# A minibinder against a cnidarian translocase subunit

A phenylalanine sits at the heart of this site, touched by all three helices of the 76-residue starting binder. It belongs to the target, a mitochondrial import inner membrane translocase subunit from Cnidaria. Every structure here, and every gain, loss or neutral effect, is computed rather than measured.

Target sequence: MAGNDQMDAELQRFLAIEGQKAKFQQHVHNLTDICWDKCIEKSGSKLESKQQACLSNCVGRFIDVSNFVINRLSQKSG

Starting binder: PPSISLEDFIAFLRELKESYADAIESDDDGDDEDVRRRRTARENRFVVILRALVDLVDDDPDAGEAFYRFYYKIFS

Folding the sequences together gives this model.
């Protein structure tokens, strides 16, 4: 009984981290939908250079906006 | 509560990208057998975005840390 408490805590930590990875993958799926809608015409059959550049830029802008938002939330520095 | 570290997060991104690289055509000159799983159209779109993300992180470590902080703040 006493020896299992540390094992239970390790399992819970592992599951928590696996859940964070799953949430991240869902976030990337959501980002995919957003960027595809902005950059890709409705029925394109091939991904061209200009479309790939638009998608890369979309990801970069998301990161920039996200970083700006996080910095603003932390402006009352501790 | 436990959470993924920055180093483990970056490693996870790269491993995830690599897991889909095996599903892309890989020209194995000596191999005659092709039993690899084809990616769906949805998976292909996901991989394009994931690759762009990993490339951005690889080119700019500060961007990777900023993305980690945003992800950690929002989802933890």
């Amino acid at each position: 009984m006493a020896g299992n408490d540390q094992m239970d805590a390790e399992l819970q930590r592992f599951l928590a981290i696996e859940g964070q990875k799953a949430k991240f993958q869902q976030h990337v799926h959501n980002l995919t939908d957003i960027c595809w809608d902005k950059c890709i015409e409705k029925s394109g059959s091939k991904l061209e250079s200009k479309q790939q550049a638009c998608l890369s830029n979309c990801v970069g802008r998301f990161i920039d906006v996200s970083n700006f938002v996080i910095n603003r939330l932390s402006q009352k520095s501790g | 509560p436990p959470s993924i570290s920055l180093e483990d997060f970056i490693a996870f991104l790269r491993e995830l990208k690599e897991s889909y690289a095996d599903a892309i055509e890989s020209d194995d000159d000596g191999d005659d057998e092709d039993v690899r799983r084809r990616r769906t159209a949805r998976e292909n779109r996901f991989v394009v975005i994931l690759r762009a993300l990993v490339d951005l992180v690889d080119d700019d470590p500060d961007a990777g840390e900023a993305f980690y902080r945003f992800y950690y703040k929002i989802f933890s």

All substitutions are in the binder. Each variant is built on, and compared with, the best design so far.

## The central helix and the N-terminal loop

The variant p.Arg42His, in helix 2, comes out behind in the prediction. Arginine only grazes target His29, and the shorter histidine has no steady partner. Binder Phe70 also loses contact with target Phe62, though neither change clearly explains the result.

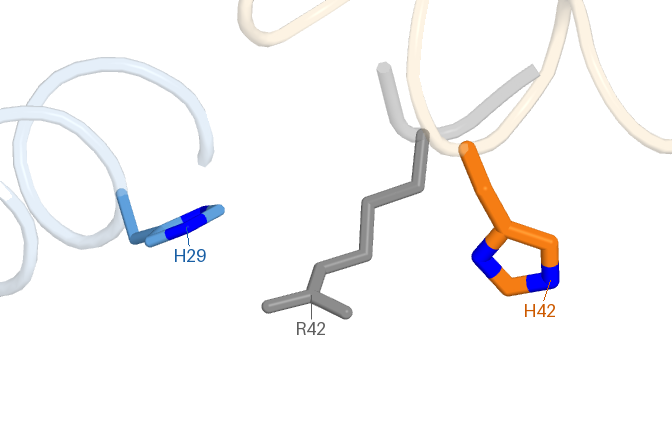
The p.Arg42His substitution near target His29, with the old side chain gray, the new one orange and the target's residues blue. The close-ups each come from a single predicted structure, whose polar contacts are dashed; the text follows the consensus of the predictions, so the two can differ.

Combining p.Pro2Asn/p.Leu53Ala/p.Tyr71Phe is predicted to impair binding severely. Originally, the loop proline rests on target Arg13, the helix 2 leucine meets target Phe24, Val59 and Ile63, and the helix 3 tyrosine touches Phe24 and hydrogen-bonds to the backbone of target Gln20. The variant cannot be placed reliably. Alanine may leave a hydrophobic cavity, but its effect is not isolated.

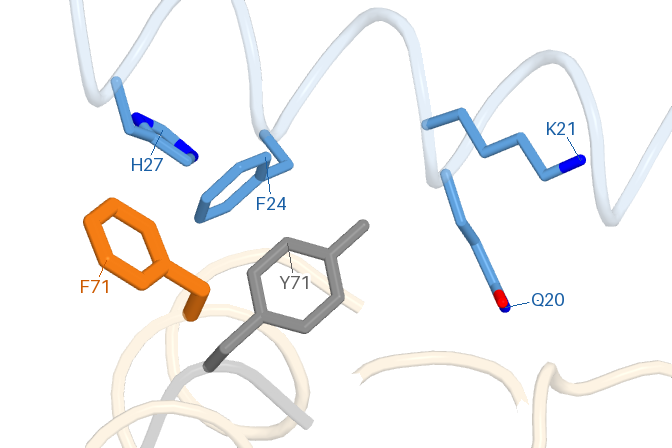
The p.Tyr71Phe substitution with target Gln20, Lys21, Phe24 and His27.

In helix 2, p.Phe46Tyr gives a poorer predicted binder. Either ring lies against target Val28 and His29, and binder Phe75 gains a backbone hydrogen bond to target Lys23. The contacts do not explain the decline, although burying a hydroxyl could be costly.

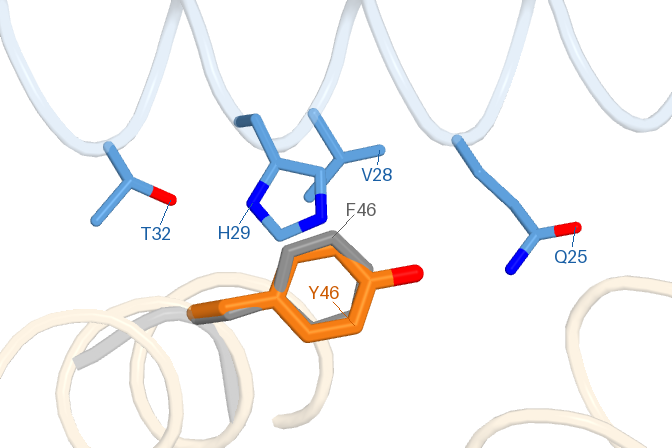
The p.Phe46Tyr substitution beside target Val28 and His29.

The loop substitution p.Ile4Gln is strongly disfavored by the calculation. Isoleucine leans on target Ile17 and Lys21 and makes a backbone hydrogen bond to target Gln20, whereas the variant has no dependable pose. A polar amide probably suits this hydrocarbon surface poorly.

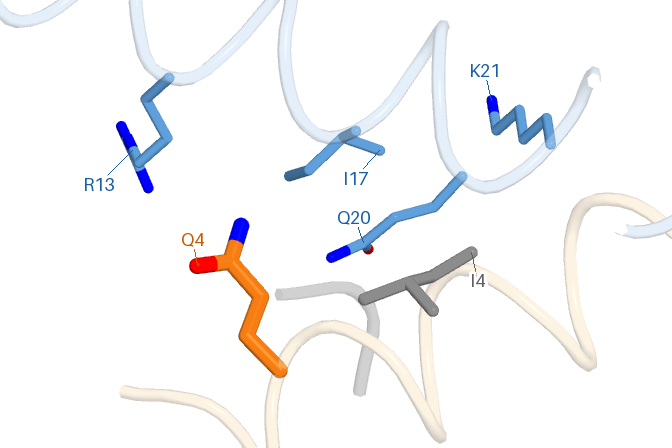
The p.Ile4Gln variant laid onto the earlier pose, with target Ile17, Gln20 and Lys21.

With p.Ile4Thr/p.Leu53Ala/p.Phe67Tyr, the design falls far behind in the prediction. Besides the loop isoleucine and central leucine, this alters a helix 3 ring that sits against target Phe24, Phe62 and Ile63. The new binding mode is uncertain, and any of these smaller or more polar side chains could be responsible.

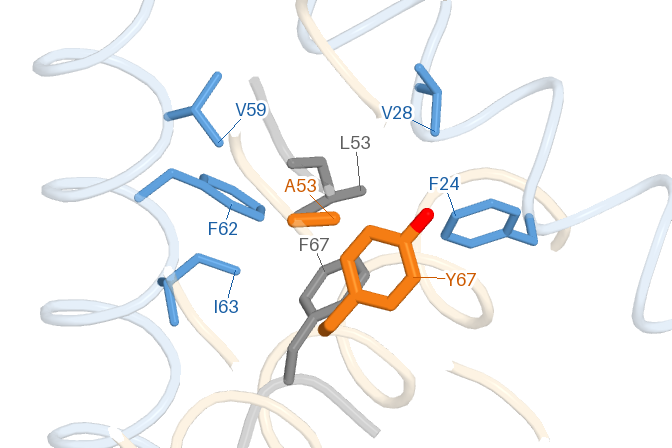
The p.Leu53Ala/p.Phe67Tyr substitutions laid onto the earlier pose, near target Phe24, Val59, Phe62 and Ile63.

## Helix 3 and the patch around target Ile63

The variant p.Leu13Phe/p.Ala63Met/p.Phe70Ala is expected to reduce affinity sharply. Beforehand, the helix 1 leucine touches target Phe24, while in helix 3 the alanine skims target Ile63 and the phenylalanine covers target Phe62, Ser66 and Ile70. No trustworthy pose emerges. Crowding by the larger residues is possible, but cannot be separated from loss of the ring.

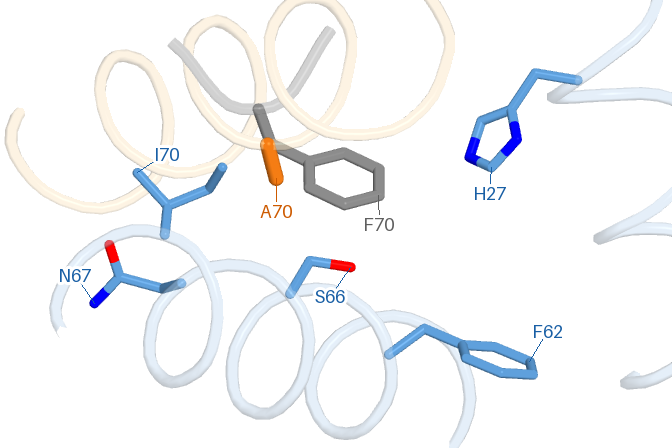
The p.Phe70Ala substitution facing target Phe62, Ser66 and Ile70.

At the end of helix 3, p.Phe75Arg makes a much poorer predicted binder. Both side chains contact target His27, while the distant binder Pro2 loses target Arg13. A positive charge may be unwelcome so near target Lys23 and His27.

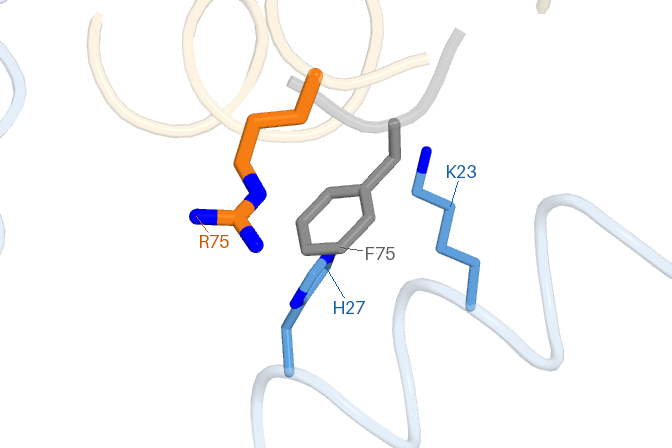
The p.Phe75Arg substitution with target Lys23 and His27.

The combination p.Ser3Thr/p.Leu56Ile/p.Tyr72Val comes out ahead in the prediction and replaces the starting design as the best so far. In helix 2, binder Ile56 keeps leucine's contact with target Ile63 and adds target Val59, and binder Ile49 now reaches target Trp36. Loop position 3 still only brushes target Ile17 and Gln20, and position 72 in helix 3 has no steady contact either way. A closer hydrophobic fit is plausible, but no substitution can be credited alone.

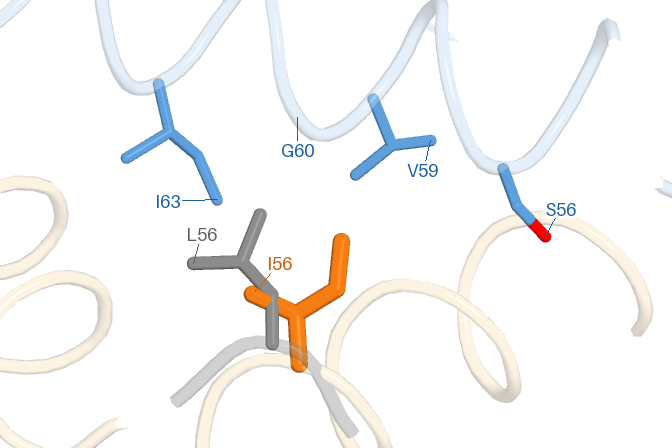
The p.Leu56Ile substitution beside target Val59 and Ile63.

On this new background, p.Phe70Thr leaves predicted binding about the same and is not kept. Threonine retains target Ser66 but gives up target Phe62 and Ile70, and binder Ile49 loses target Trp36. The large ring appears dispensable here.

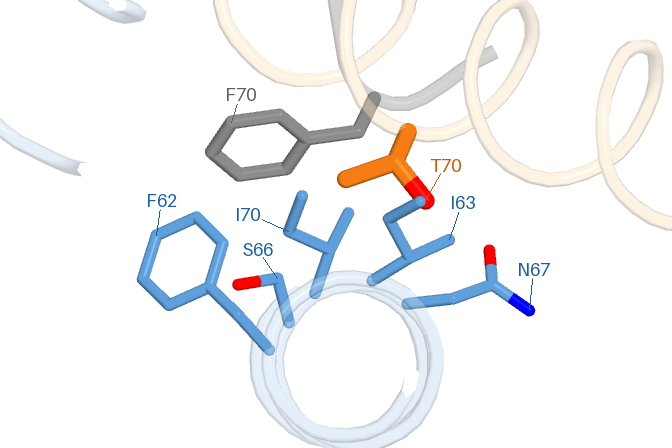
The p.Phe70Thr substitution with target Phe62, Ser66 and Ile70.

## The surface around target Trp36

The calculation strongly disfavors p.Val48Met in helix 2. Methionine touches target Trp36 and Leu47 just as valine does, so the contacts offer no explanation. A compact side chain may fit better than a long, flexible one.

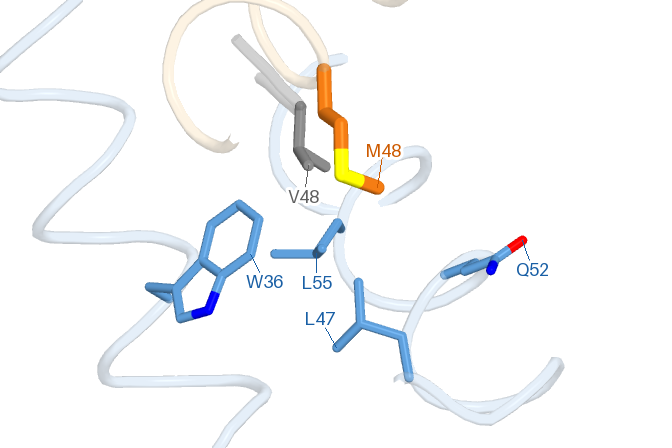
The p.Val48Met substitution against target Trp36 and Leu47.

Together, p.Ile49Met/p.Leu53Ile/p.Ile74Thr are predicted to impair binding greatly. Position 49 keeps target Thr32, Trp36, Leu55 and Val59 but trades target Leu31 for Cys35. Position 53 leaves target Phe24, Val59 and Ile63 for Val28, and position 74 in helix 3 has no steady partner before or after. Losing the central leucine's contacts is a plausible, unproven cause.

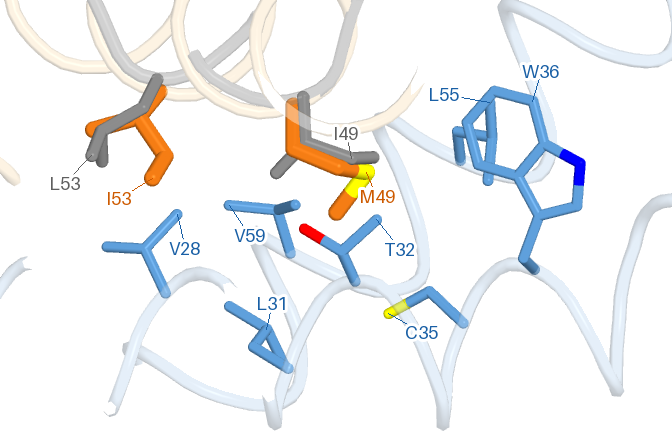
The p.Ile49Met/p.Leu53Ile substitutions among target Val28, Leu31, Cys35, Trp36 and Val59.

## The C-terminal end and target His27

The substitution p.Phe75Leu is expected to enhance affinity and is carried forward. In the preceding best design, phenylalanine merely grazes target Lys23, whereas leucine settles against target His27 and forms a backbone hydrogen bond with it. Binder Thr3 gains a hydrogen bond to target Gln20, and binder Tyr71 gains one to the backbone of target Phe24 while losing its packing against Gln20. Given the arginine result, this spot seems to prefer a moderately sized nonpolar residue.

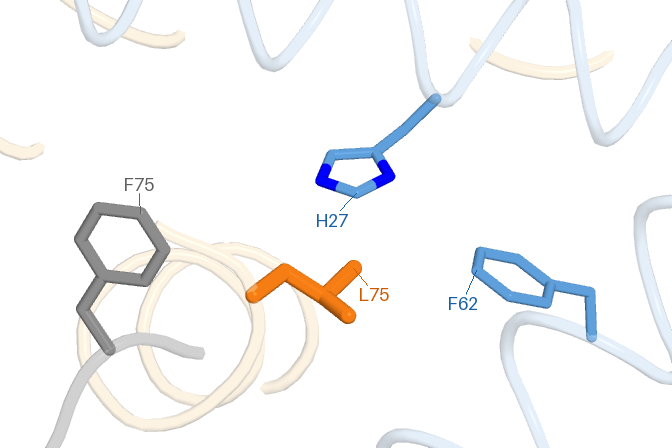
The p.Phe75Leu substitution near target His27 and Phe62, with the old binder laid onto the new pose.

Made alone, p.Tyr71Phe yields a better predicted binder and is also kept. Tyrosine hydrogen-bonds to the target backbone at Gln20 and Phe24 and touches target Phe24 and His27. Phenylalanine lies against Gln20 and Phe24 without those bonds, and binder Ile4 gains packing against Gln20. The hydroxyl's bonds may not repay the cost of removing it from water. This also suggests that the earlier variant containing this substitution suffered from its other changes, although the background differs.

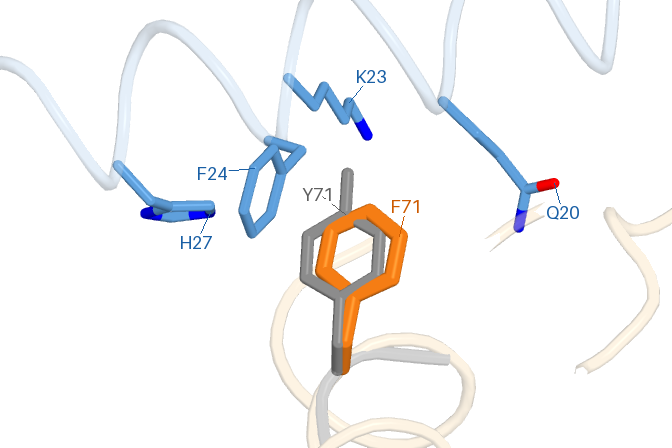
The p.Tyr71Phe substitution among target Gln20, Lys23, Phe24 and His27.

## The hydrophobic face of helix 2

The variant p.Val48Met/p.Leu53Ala/p.Arg69Leu comes out far behind in the prediction. It alters the valine beside target Trp36 and the leucine beside target Phe24, and removes a helix 3 arginine that lies along target Ile70 and hydrogen-bonds to target Ser74. Its pose is unresolved. Since the methionine alone is strongly disfavored, this says little about position 69.

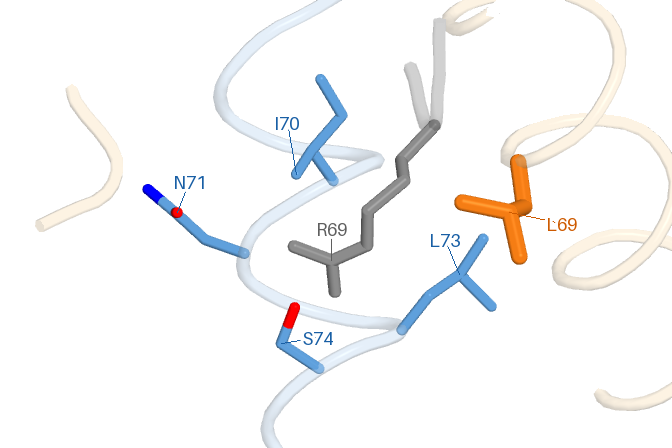
The p.Arg69Leu substitution near target Ile70 and Ser74.

Introducing p.Val48Leu/p.Ala52Phe/p.Ala66Pro is expected to reduce affinity greatly. The original valine meets target Trp36 and Leu47, binder Ala52 meets target Val59, and binder Ala66 meets target Asn67. No reliable complex results. Larger side chains could crowd helix 2, and proline could distort helix 3.

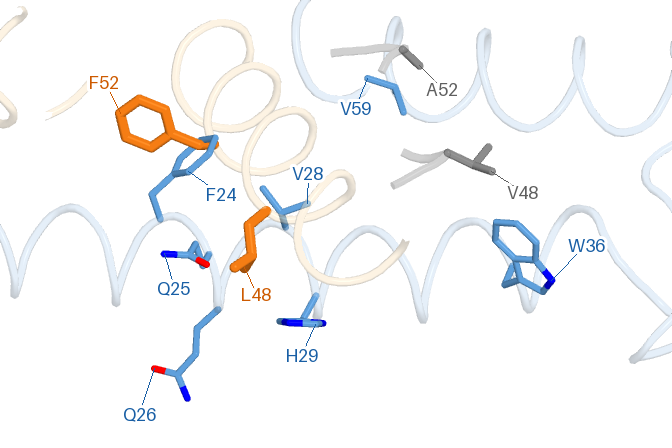
The p.Val48Leu/p.Ala52Phe substitutions laid onto the earlier pose, with target Phe24, Val28, Trp36 and Val59.

The single substitution p.Ile49Arg is heavily disfavored by the calculation. Isoleucine nestles among target Leu31, Thr32, Trp36, Leu55 and Val59, while the arginine variant cannot be positioned with confidence. This largely nonpolar pocket probably cannot accommodate a long, charged side chain.

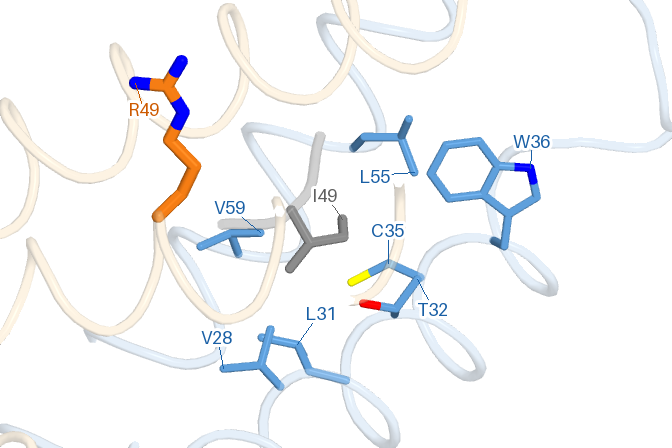
The p.Ile49Arg variant laid onto the earlier pose, among target Leu31, Thr32, Trp36, Leu55 and Val59.

## Helix 1 and the loop beside target Gln20

In helix 1, p.Phe12Trp is predicted to impair binding. Both rings contact target Lys21, Phe24 and Gln25, but binder Ile4 loses its packing against target Gln20 and Lys21 and its backbone hydrogen bond to Gln20. The bulkier indole may displace the loop. New contacts elsewhere, including a hydrogen bond from binder Arg69 to target Asn67, apparently do not compensate.

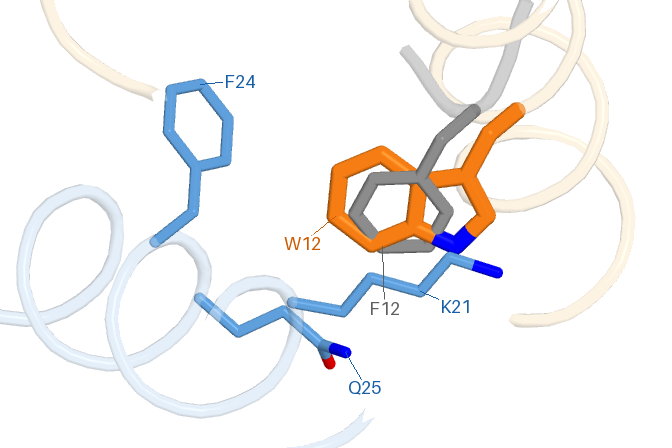
The p.Phe12Trp substitution against target Lys21, Phe24 and Gln25.

The loop variant p.Thr3Asn comes out roughly level in the prediction and is not adopted. Asparagine preserves threonine's hydrogen bond to target Gln20 and also rests against that residue, while binder Ile4 stops packing there. The two changes may offset each other.

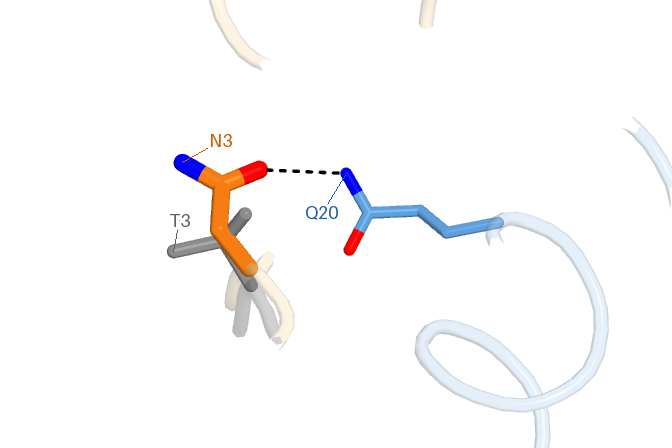
The p.Thr3Asn substitution beside target Gln20.

## The whole interface

The best design overall carries p.Ser3Thr/p.Leu56Ile/p.Tyr71Phe/p.Tyr72Val/p.Phe75Leu. It is a far better predicted binder than the starting design, with a confidently modelled interface.

Final binder: PPTISLEDFIAFLRELKESYADAIESDDDGDDEDVRRRRTARENRFVVILRALVDIVDDDPDAGEAFYRFFVKILS

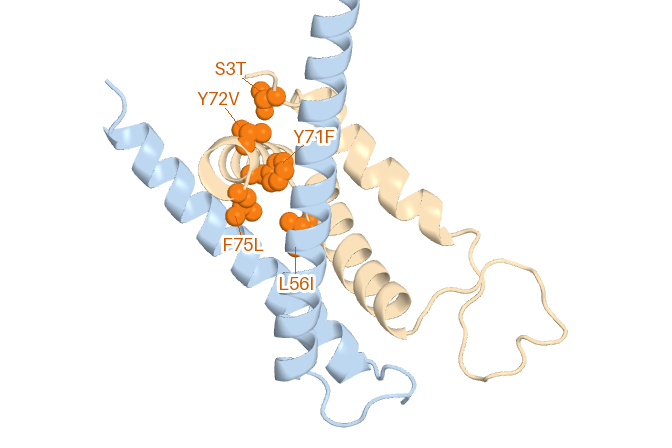
The final complex, with the target pale blue, the binder pale orange and side chains that differ from the start as orange spheres.

The predictions favor a closely fitted nonpolar face. Binder Leu53, Phe67 and Phe71 gather around target Phe24, the compact, branched binder Val48 and Ile49 sit by target Trp36, and binder Ile56 covers target Val59 and Ile63. Support for Leu53, Ile56 and Phe67 comes only from contacts and combined substitutions. Toward the binder's ends, the calculation favors isoleucine at position 4 and leucine at 75, while it tolerates asparagine at 3 and threonine at 70.

The predictions argue against arginine at binder positions 49 and 75, glutamine at 4, histidine at 42, a ring hydroxyl at 46 or 71, and extra bulk at 12 or 48. On this target, they favor hydrophobic side chains of fitting size over larger or more polar ones.